# Nanobody mutations against an HK97 gp10 family phage protein

The target was an HK97 gp10 family phage protein from the TACK group, possibly a single domain of it. Its site lay mostly on beta strands and mixed hydrophobic and aromatic residues (Val48, Met50, Tyr66, Trp75) with charged ones (Lys39, Arg52, Arg68, Glu73).

Target sequence: MSRLTEVLKLVREILGEHEPIIEVIEHSLRDDREYLNIKMTIERKNAVIMIREYVREGNIVAYGYYFRTAGHEEWWDNRPHHREVPTYPDHEHVDGKIEPLKGRSIEEFLRHLGELLEE

Starting nanobody: QVQLVESGGGLVQAGGSLRLSCAASGSTSGIFAMGWYRQAPGKQREVVATSFSGVPAFYADSVKGRFTISRDNDKNTVDLQMNNLKPEDTADYYCRALQYGEDGGFAEYWGQGTQVTVSS

This is the structural model for those sequences.
Amino acid sequence: MSRLTEVLKLVREILGEHEPIIEVIEHSLRDDREYLNIKMTIERKNAVIMIREYVREGNIVAYGYYFRTAGHEEWWDNRPHHREVPTYPDHEHVDGKIEPLKGRSIEEFLRHLGELLEE
Amino acid sequence: QVQLVESGGGLVQAGGSLRLSCAASGSTSGIFAMGWYRQAPGKQREVVATSFSGVPAFYADSVKGRFTISRDNDKNTVDLQMNNLKPEDTADYYCRALQYGEDGGFAEYWGQGTQVTVSS
Repeated sequence: MSRLTEVLKLVREILGEHEPIIEVIEHSLRDDREYLNIKMTIERKNAVIMIREYVREGNIVAYGYYFRTAGHEEWWDNRPHHREVPTYPDHEHVDGKIEPLKGRSIEEFLRHLGELLEE
Repeated sequence: QVQLVESGGGLVQAGGSLRLSCAASGSTSGIFAMGWYRQAPGKQREVVATSFSGVPAFYADSVKGRFTISRDNDKNTVDLQMNNLKPEDTADYYCRALQYGEDGGFAEYWGQGTQVTVSS
């Protein structure tokens, strides 16, 4: 089963009541590698969600999960983006906006979004 | 990989208008959002307006009806038309762009800002 199929199943289970409009921006599956980029919109909430994952040998090696609604924006990823910060790629609050998340799953992200969308 | 250059700031009397412009250059493929943020002295940076591909523009309540964001995807520019300016609009205005990152994440770029001062 592709990771894309697993992700779409989770979206339906967790956010299905919001009836997101789902667009698969990009999906490739070759040998032991899978890449996916999914955009979802929930027009009634002025919300945009993007899910990007790189999968290798069944493991998610890189991810980016994005959420925006009116007045709120956040994203989770496991890659440091700012090499100019010498102190640390992980757990560094001095950098402010981007903090590498330790082991958080798409399931946790989607449940978090479900809570935000009820407000 | 992306550079943002703002222009159009300045001193204006209350009730006046200004137009801010931001041009993105460099490796601009995959930019999916551009917007304007502002920071007044002693305050946190706040969103003013954003243009996100495929959805209506977002405006902060404090500027709705007075400001208009417009984006030119061919030129990778985003403009902010500011009408009926108030002293409360005085701030440094920053352009921001979001781009799909190469490693699954997202890249965020900021301009250096342009100062807007609204005098009464």

All structures and binding outcomes here were computed, and none was measured. Residues are numbered sequentially along each chain, without an antibody numbering scheme. Every mutation was in the nanobody, and each variant was built on and compared with the baseline, the best design up to that point.

## Gly104 to Asp

The predicted effect of Gly104 to Asp on target engagement was a large reduction. This CDR3 glycine had made backbone hydrogen bonds with target Arg52 and Gly64, whereas the variant could not be placed with confidence. A carboxylate may be hard to accommodate where the two backbones run so close, even with an arginine nearby.

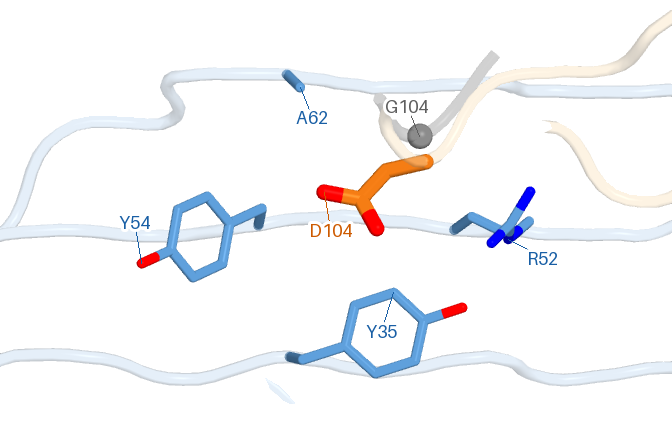
Gly104 to Asp near target Tyr35, Arg52, Tyr54 and Ala62, with the old side chain gray, the new one orange and target residues blue. In every panel, a dashed line is a polar contact in that particular model; the text follows the consensus of the predictions, so the two can differ.

## Gly101 to Leu

The Gly101 to Leu variant was predicted to bind more loosely than the baseline. This CDR3 position kept its backbone hydrogen bond to target Arg52, and the leucine side chain added no contact. The contacts did not explain the decline.

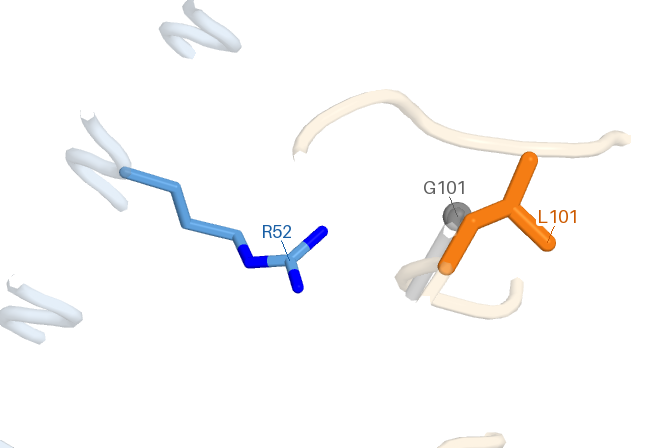
Gly101 to Leu beside target Arg52.

## Phe58 to His

For Phe58 to His, binding was expected to be on par with the baseline. In CDR2, histidine preserved the packing against target Ala70 and added a hydrogen bond to target Asn46. Elsewhere, nanobody Gly104 lost its bond to target Arg52, so gain and loss may have canceled. Phe58 was retained.

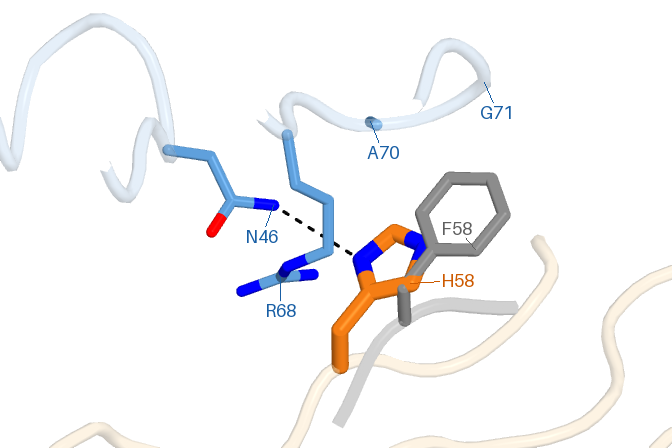
Phe58 to His with target Asn46, Arg68, Ala70 and Gly71.

## Leu98 to Tyr

With Leu98 to Tyr in place, predicted binding fell sharply. The CDR3 leucine had rested against target Tyr66 and Trp75, and no reliable complex emerged with tyrosine. A longer, rigid ring probably fitted poorly against those aromatic side chains.

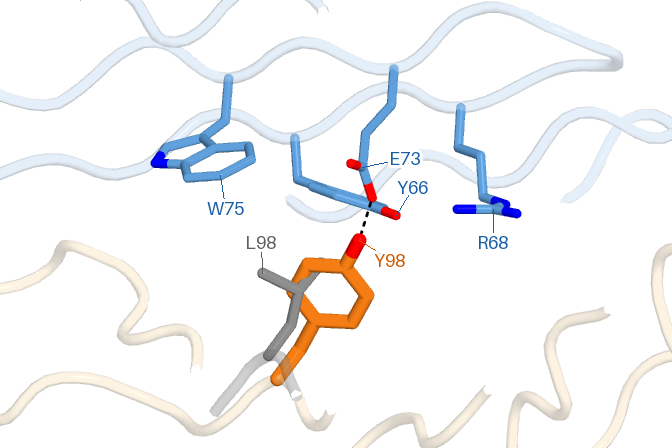
Leu98 to Tyr with target Tyr66, Arg68, Glu73 and Trp75.

## Leu98 to Phe, Glu102 to Pro and Gly105 to Glu

Between the baseline and the variant carrying Leu98 to Phe, Glu102 to Pro and Gly105 to Glu, the baseline was by far the better predicted binder. The variant's position on the target was uncertain. In the baseline's CDR3, Leu98 had met target Tyr66 and Trp75, Glu102 had grazed target Tyr54, and the Gly105 backbone had bonded to target Arg52. Added bulk, a stiffer loop or a new charge could each have been responsible.

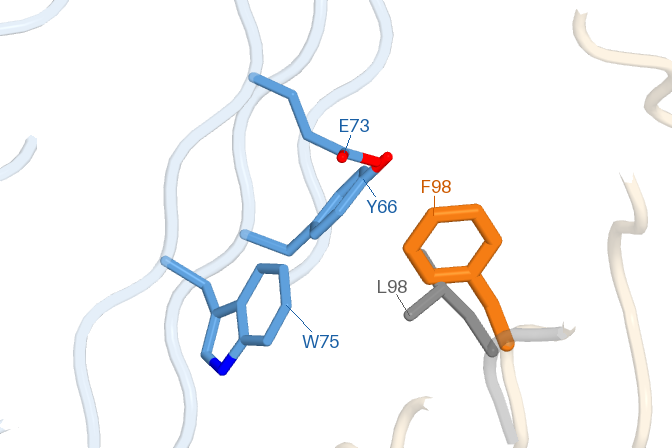
Leu98 to Phe, overlaid on the earlier design's pose, with target Tyr66, Glu73 and Trp75.

## Phe32 to Tyr and Val55 to Gly

The computed outcome of Phe32 to Tyr with Val55 to Gly was a large loss of engagement. Phe32 in CDR1 had lain against target Met50, and Val55 in CDR2 against target Val48. The pair added a hydroxyl at one hydrophobic contact and removed the side chain from the other. With no dependable model of the complex, neither could be singled out.

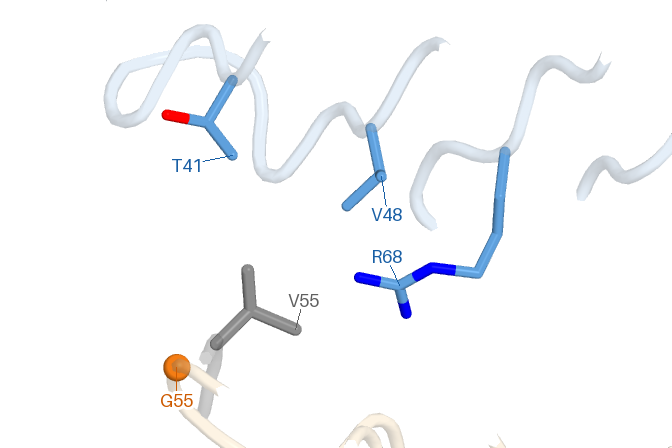
Val55 to Gly, overlaid on the earlier design's pose, with target Thr41, Val48 and Arg68.

## Gly105 to Trp

Gly105 to Trp reduced predicted engagement relative to the baseline. Tryptophan kept the backbone bond to target Arg52, reached target Ala62, Asn78, Arg79 and Pro80, and hydrogen-bonded to Asn78. Its CDR3 neighbors lost ground, however: Asp103 left target Arg79, Gly104 lost its bond to target Arg52, and Phe106 left target Tyr65. The indole seemed to gain its contacts at the expense of the surrounding loop.

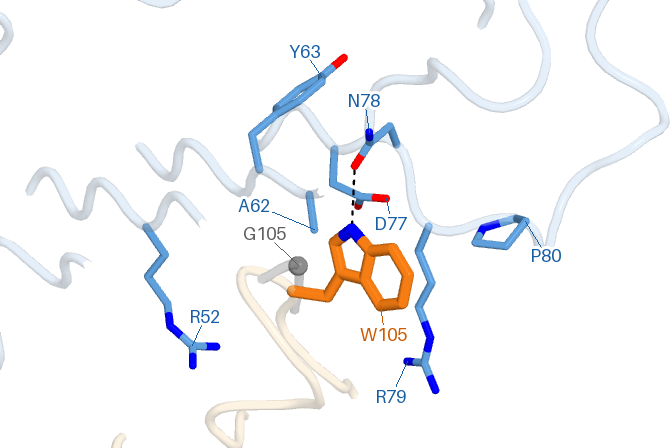
Gly105 to Trp with target Arg52, Ala62, Asn78, Arg79 and Pro80.

## Phe32 to Gly and Tyr100 to Trp

The variant combining Phe32 to Gly and Tyr100 to Trp was predicted to bind far more loosely than the baseline. Both original rings had touched target Met50, and Tyr100 in CDR3 had also met target Arg52. The variant had no trustworthy binding geometry. Removing one ring while enlarging the other may have spoiled the fit around the methionine.

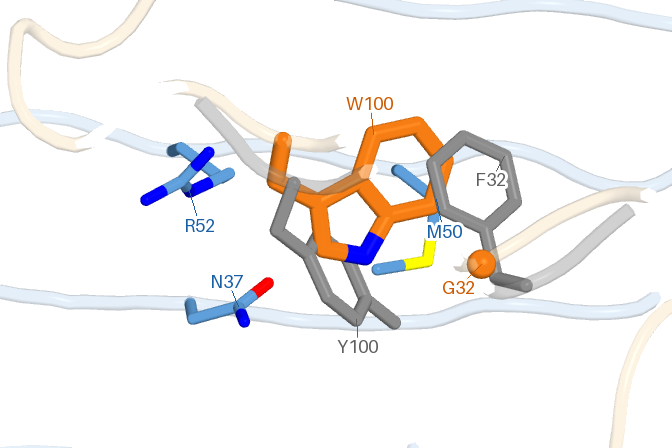
Tyr100 to Trp and Phe32 to Gly with target Asn37, Met50 and Arg52.

## Gly54 to Tyr, Arg96 to Lys and Phe106 to Met

For Gly54 to Tyr, Arg96 to Lys and Phe106 to Met together, expected binding was much weaker than the baseline's. Gly54 in CDR2 had only brushed target Lys39. In CDR3, Arg96 had formed a salt bridge with target Glu73, and Phe106 had spanned target Met50, Arg52, Gly64, Tyr65, Tyr66 and Trp75. Losing that broadly engaged ring was a plausible cause, but the variant could not be positioned reliably and the mutations were not separated.

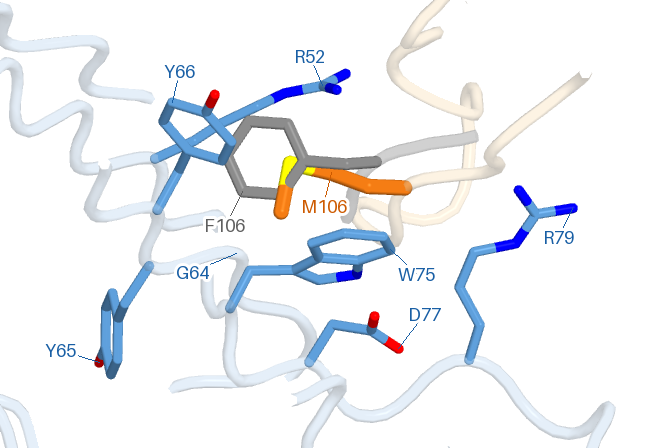
Phe106 to Met with target Arg52, Gly64, Tyr65, Tyr66 and Trp75.

## Gly104 to Ala

With Gly104 to Ala in place, predicted binding rose, and this variant became the baseline. Alanine kept the backbone pairing with target Gly64 and traded the hydrogen bond to target Arg52 for packing against target Arg52, Glu53, Ala62 and Tyr63. A methyl group probably filled a small space without the cost of burying a charge, as aspartate might have had to do.

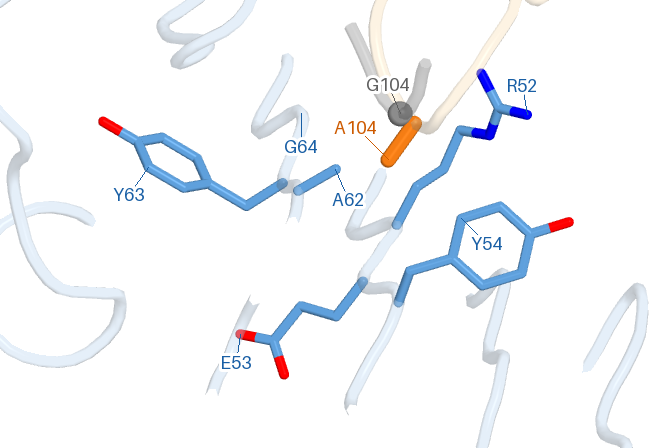
Gly104 to Ala with target Arg52, Glu53, Ala62, Tyr63 and Gly64.

## Tyr100 to Leu

Neither the Tyr100 to Leu variant nor the baseline was clearly the better predicted binder. Tyrosine had contacted target Asn37, Met50 and Arg52, while leucine touched only Arg52. The ring's extra reach apparently contributed little. The mutation was not adopted at this step.

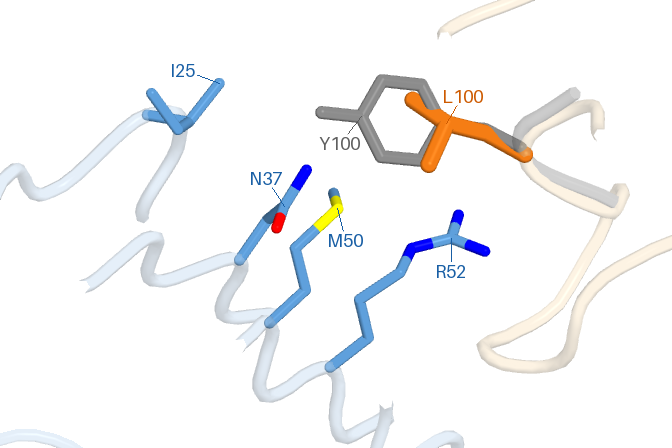
Tyr100 to Leu with target Asn37, Met50 and Arg52.

## Ser53 to Gly and Phe106 to Gln

The predicted result of Ser53 to Gly with Phe106 to Gln was a large loss. Position 53 in CDR2 kept its backbone bond to target Lys39, but glutamine retained only target Trp75 from the phenylalanine's broad footprint. Nanobody Leu98 also left Trp75, and Gly101 lost its bond to target Arg52. New CDR2 contacts, Val55 with target Thr41 and Phe58 with target Gly71, did not compensate. This pointed to the missing ring, although the mutation at 106 was not tested alone.

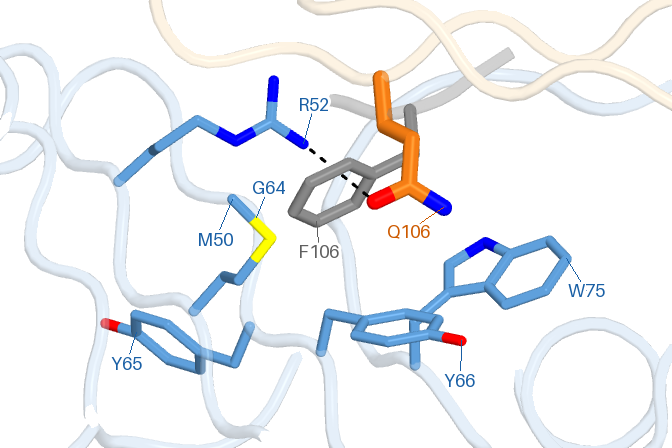
Phe106 to Gln with target Met50, Arg52, Gly64, Tyr66 and Trp75.

## Leu98 to Trp

Leu98 to Trp greatly reduced modeled engagement. Tryptophan hydrogen-bonded to target Glu73 but gave up the leucine's packing against target Tyr66 and Trp75. The nanobody shifted on the target, and its Phe52 lost contact with target Met50. As with tyrosine, the space seemed unsuited to a large ring.

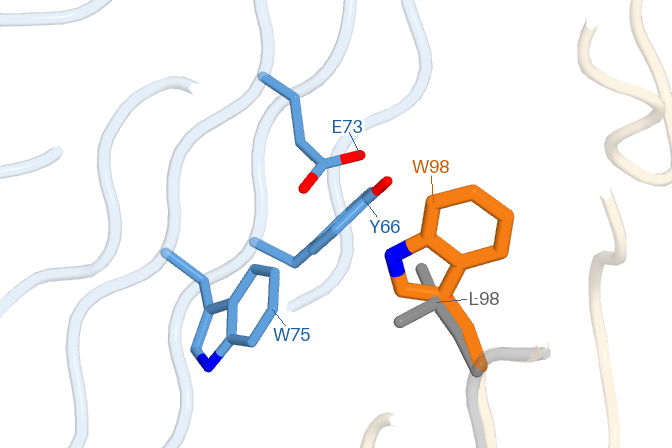
Leu98 to Trp with target Tyr66, Glu73 and Trp75.

## Thr50 to Asp, Phe52 to Tyr and Ser53 to Ala

The CDR2 variant with Thr50 to Asp, Phe52 to Tyr and Ser53 to Ala was predicted to be a much looser binder than the baseline. Asp50 turned a hydrogen bond with target Arg68 into a salt bridge, but sat near the like charge of target Glu73. Tyr52 bonded to and lay against target Tyr66 and Arg68, abandoning target Val48 and Met50. Ala53 kept the backbone bond to target Lys39.

Elsewhere, nanobody Phe32 reached target Tyr66 and nanobody Tyr37 bonded to target Glu73. Repulsion and lost hydrophobic packing may have outweighed all these gains.

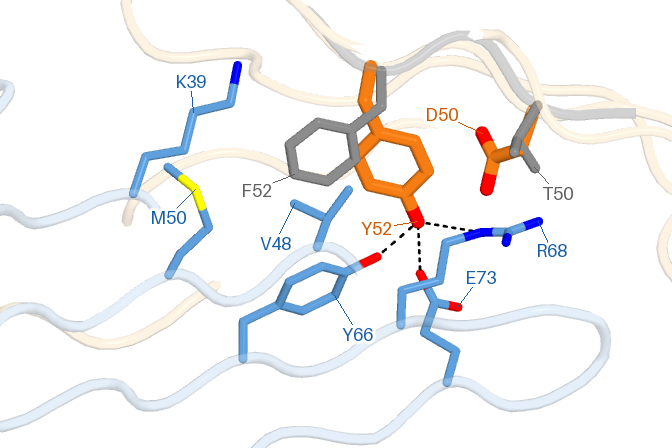
Phe52 to Tyr and Thr50 to Asp with target Val48, Met50, Tyr66, Arg68 and Glu73.

## Tyr100 to Glu, Gly101 to Glu and Ala104 to Gln

For Tyr100 to Glu, Gly101 to Glu and Ala104 to Gln, binding was expected to be weaker than the baseline's. Glu100 formed a salt bridge with target Arg52 and a hydrogen bond to target Asn37, while Glu101 kept the backbone bond to Arg52. Gln104 preserved alanine's contacts and extended to target Tyr35 and Tyr54, so a longer side chain could fit there.

Nanobody Asp103 gained a salt bridge with target Arg79 and Phe32 reached target Tyr66, while Phe52 left target Met50. The contacts gave no clear explanation, though stripping water from the new polar groups may have been costly.

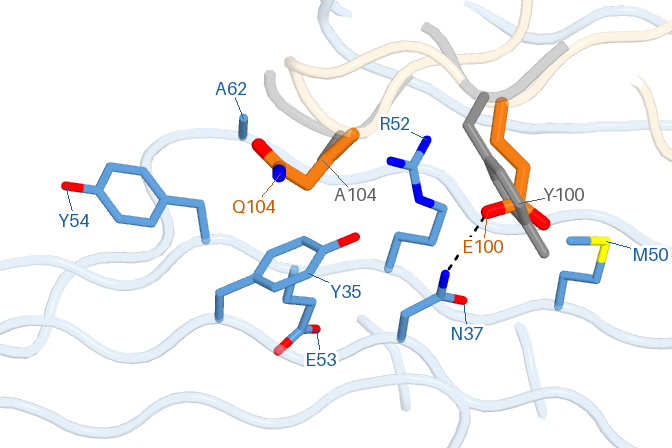
Ala104 to Gln and Tyr100 to Glu with target Tyr35, Asn37, Arg52 and Tyr54.

## Phe52 to Ile and Phe58 to Leu

With Phe52 to Ile and Phe58 to Leu in place, predicted binding rose, and both joined the baseline. Ile52 held target Val48 and Tyr66 and exchanged target Met50 for Arg68. Leu58 kept target Arg68 and Ala70 and added Asn46. Smaller branched side chains may have settled better around the arginine's aliphatic stem, though the credit belonged to the pair. Contact between position 52 and target Met50 appeared dispensable.

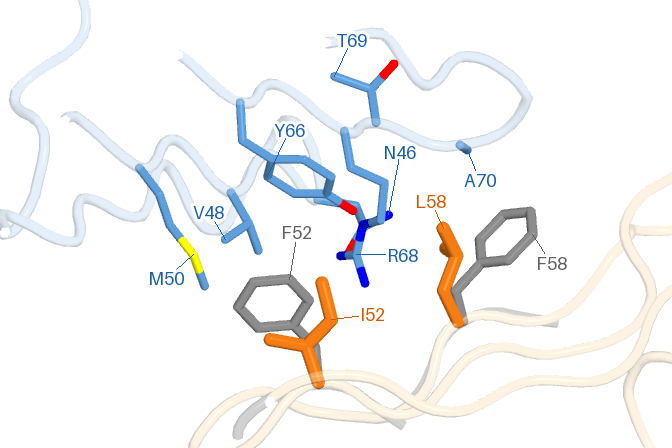
Phe52 to Ile and Phe58 to Leu with target Asn46, Val48, Tyr66, Arg68 and Ala70.

## Phe32 to Leu, Tyr100 to Leu and Gly101 to Leu

The variant with Phe32 to Leu, Tyr100 to Leu and Gly101 to Leu was a better predicted binder than the baseline and replaced it. Leu32 kept target Met50 and added Tyr66. Leu100 gave up Met50 but stayed against target Arg52, to which Leu101 kept its backbone bond. Nanobody Phe106 moved from Arg52 to target Asp77, and Ala104 lost its backbone pairing with target Gly64.

On earlier baselines, Leu100 alone had been neutral and Leu101 alone unfavorable. The gain could therefore have come from Leu32, from the combination or from the changed background.

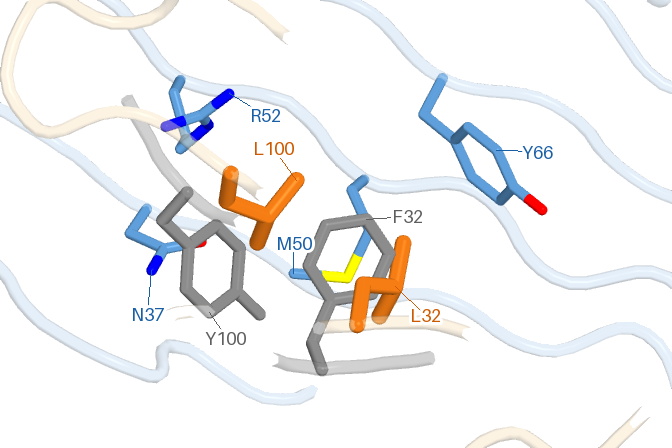
Tyr100 to Leu and Phe32 to Leu with target Asn37, Met50, Arg52 and Tyr66.

## Leu98 to Val and Leu101 to Pro

The computed outcome of Leu98 to Val with Leu101 to Pro was a large loss. Valine no longer reached target Trp75 and only skimmed target Tyr66 and Glu73, while proline kept the backbone bond to target Arg52. On the nanobody, Ile52 left target Tyr66, Ala104 lost a backbone bond to target Arg52, and Phe106 left target Asp77. Thr50 gained a hydrogen bond to target Arg68, but Arg96 came close to that same positive charge. Valine was probably too short, though proline may also have strained the loop.

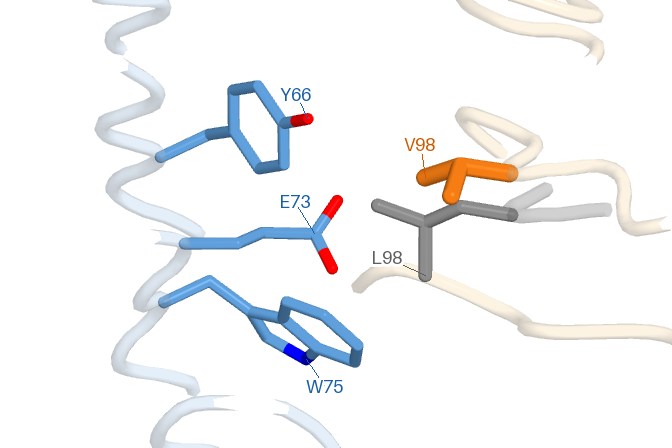
Leu98 to Val with target Tyr66, Glu73 and Trp75.

## The final design and what the target favored

The best design carried Phe32 to Leu, Phe52 to Ile, Phe58 to Leu, Tyr100 to Leu, Gly101 to Leu and Gly104 to Ala. It was predicted to bind far better than the starting nanobody, with a confidently modeled interface.

Final nanobody: QVQLVESGGGLVQAGGSLRLSCAASGSTSGILAMGWYRQAPGKQREVVATSISGVPALYADSVKGRFTISRDNDKNTVDLQMNNLKPEDTADYYCRALQLLEDAGFAEYWGQGTQVTVSS

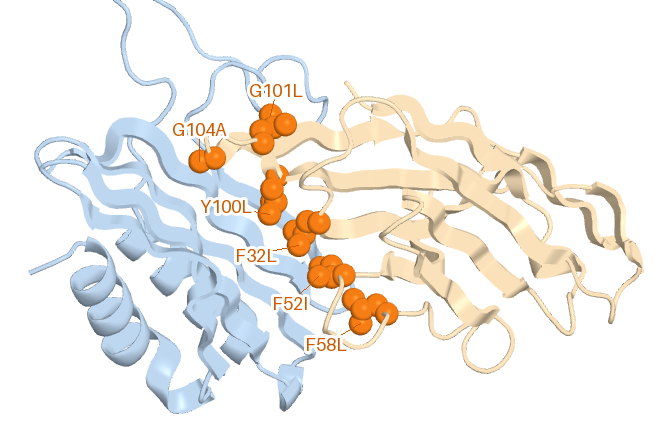
The whole final complex, with the target pale blue, the nanobody pale orange and side chains that differ from the start shown as orange spheres.

The predictions favored a hydrophobic center on target Tyr66 and Trp75, supplied by nanobody Leu98 and Phe106. Every replacement at either position fared poorly, although only tyrosine and tryptophan at 98 were tested alone. Around that center, they favored aliphatic side chains: Leu32 on target Met50 and Tyr66, Ile52 and Val55 on target Val48, and Leu58 on target Asn46 and Arg68.

In CDR3, the favored arrangement presented the backbone of positions 101, 104 and 105 to target Arg52, with alanine at 104 and glycine at 105. Position 100 did not need a ring, and leucine at 101 was supported only in combination. Polar contacts completed the final interface: nanobody Arg96 with target Glu73, the Ser53 backbone with target Lys39, the Glu102 backbone with target Tyr54, and Asp103 with target His81.

The predictions argued against large rings at nanobody positions 98 and 105, aspartate at 104 and, less directly, an acidic residue near target Glu73. New salt bridges and hydrogen bonds repeatedly came without any predicted gain, so the results favored snug, moderately sized nonpolar side chains over additional polar contacts.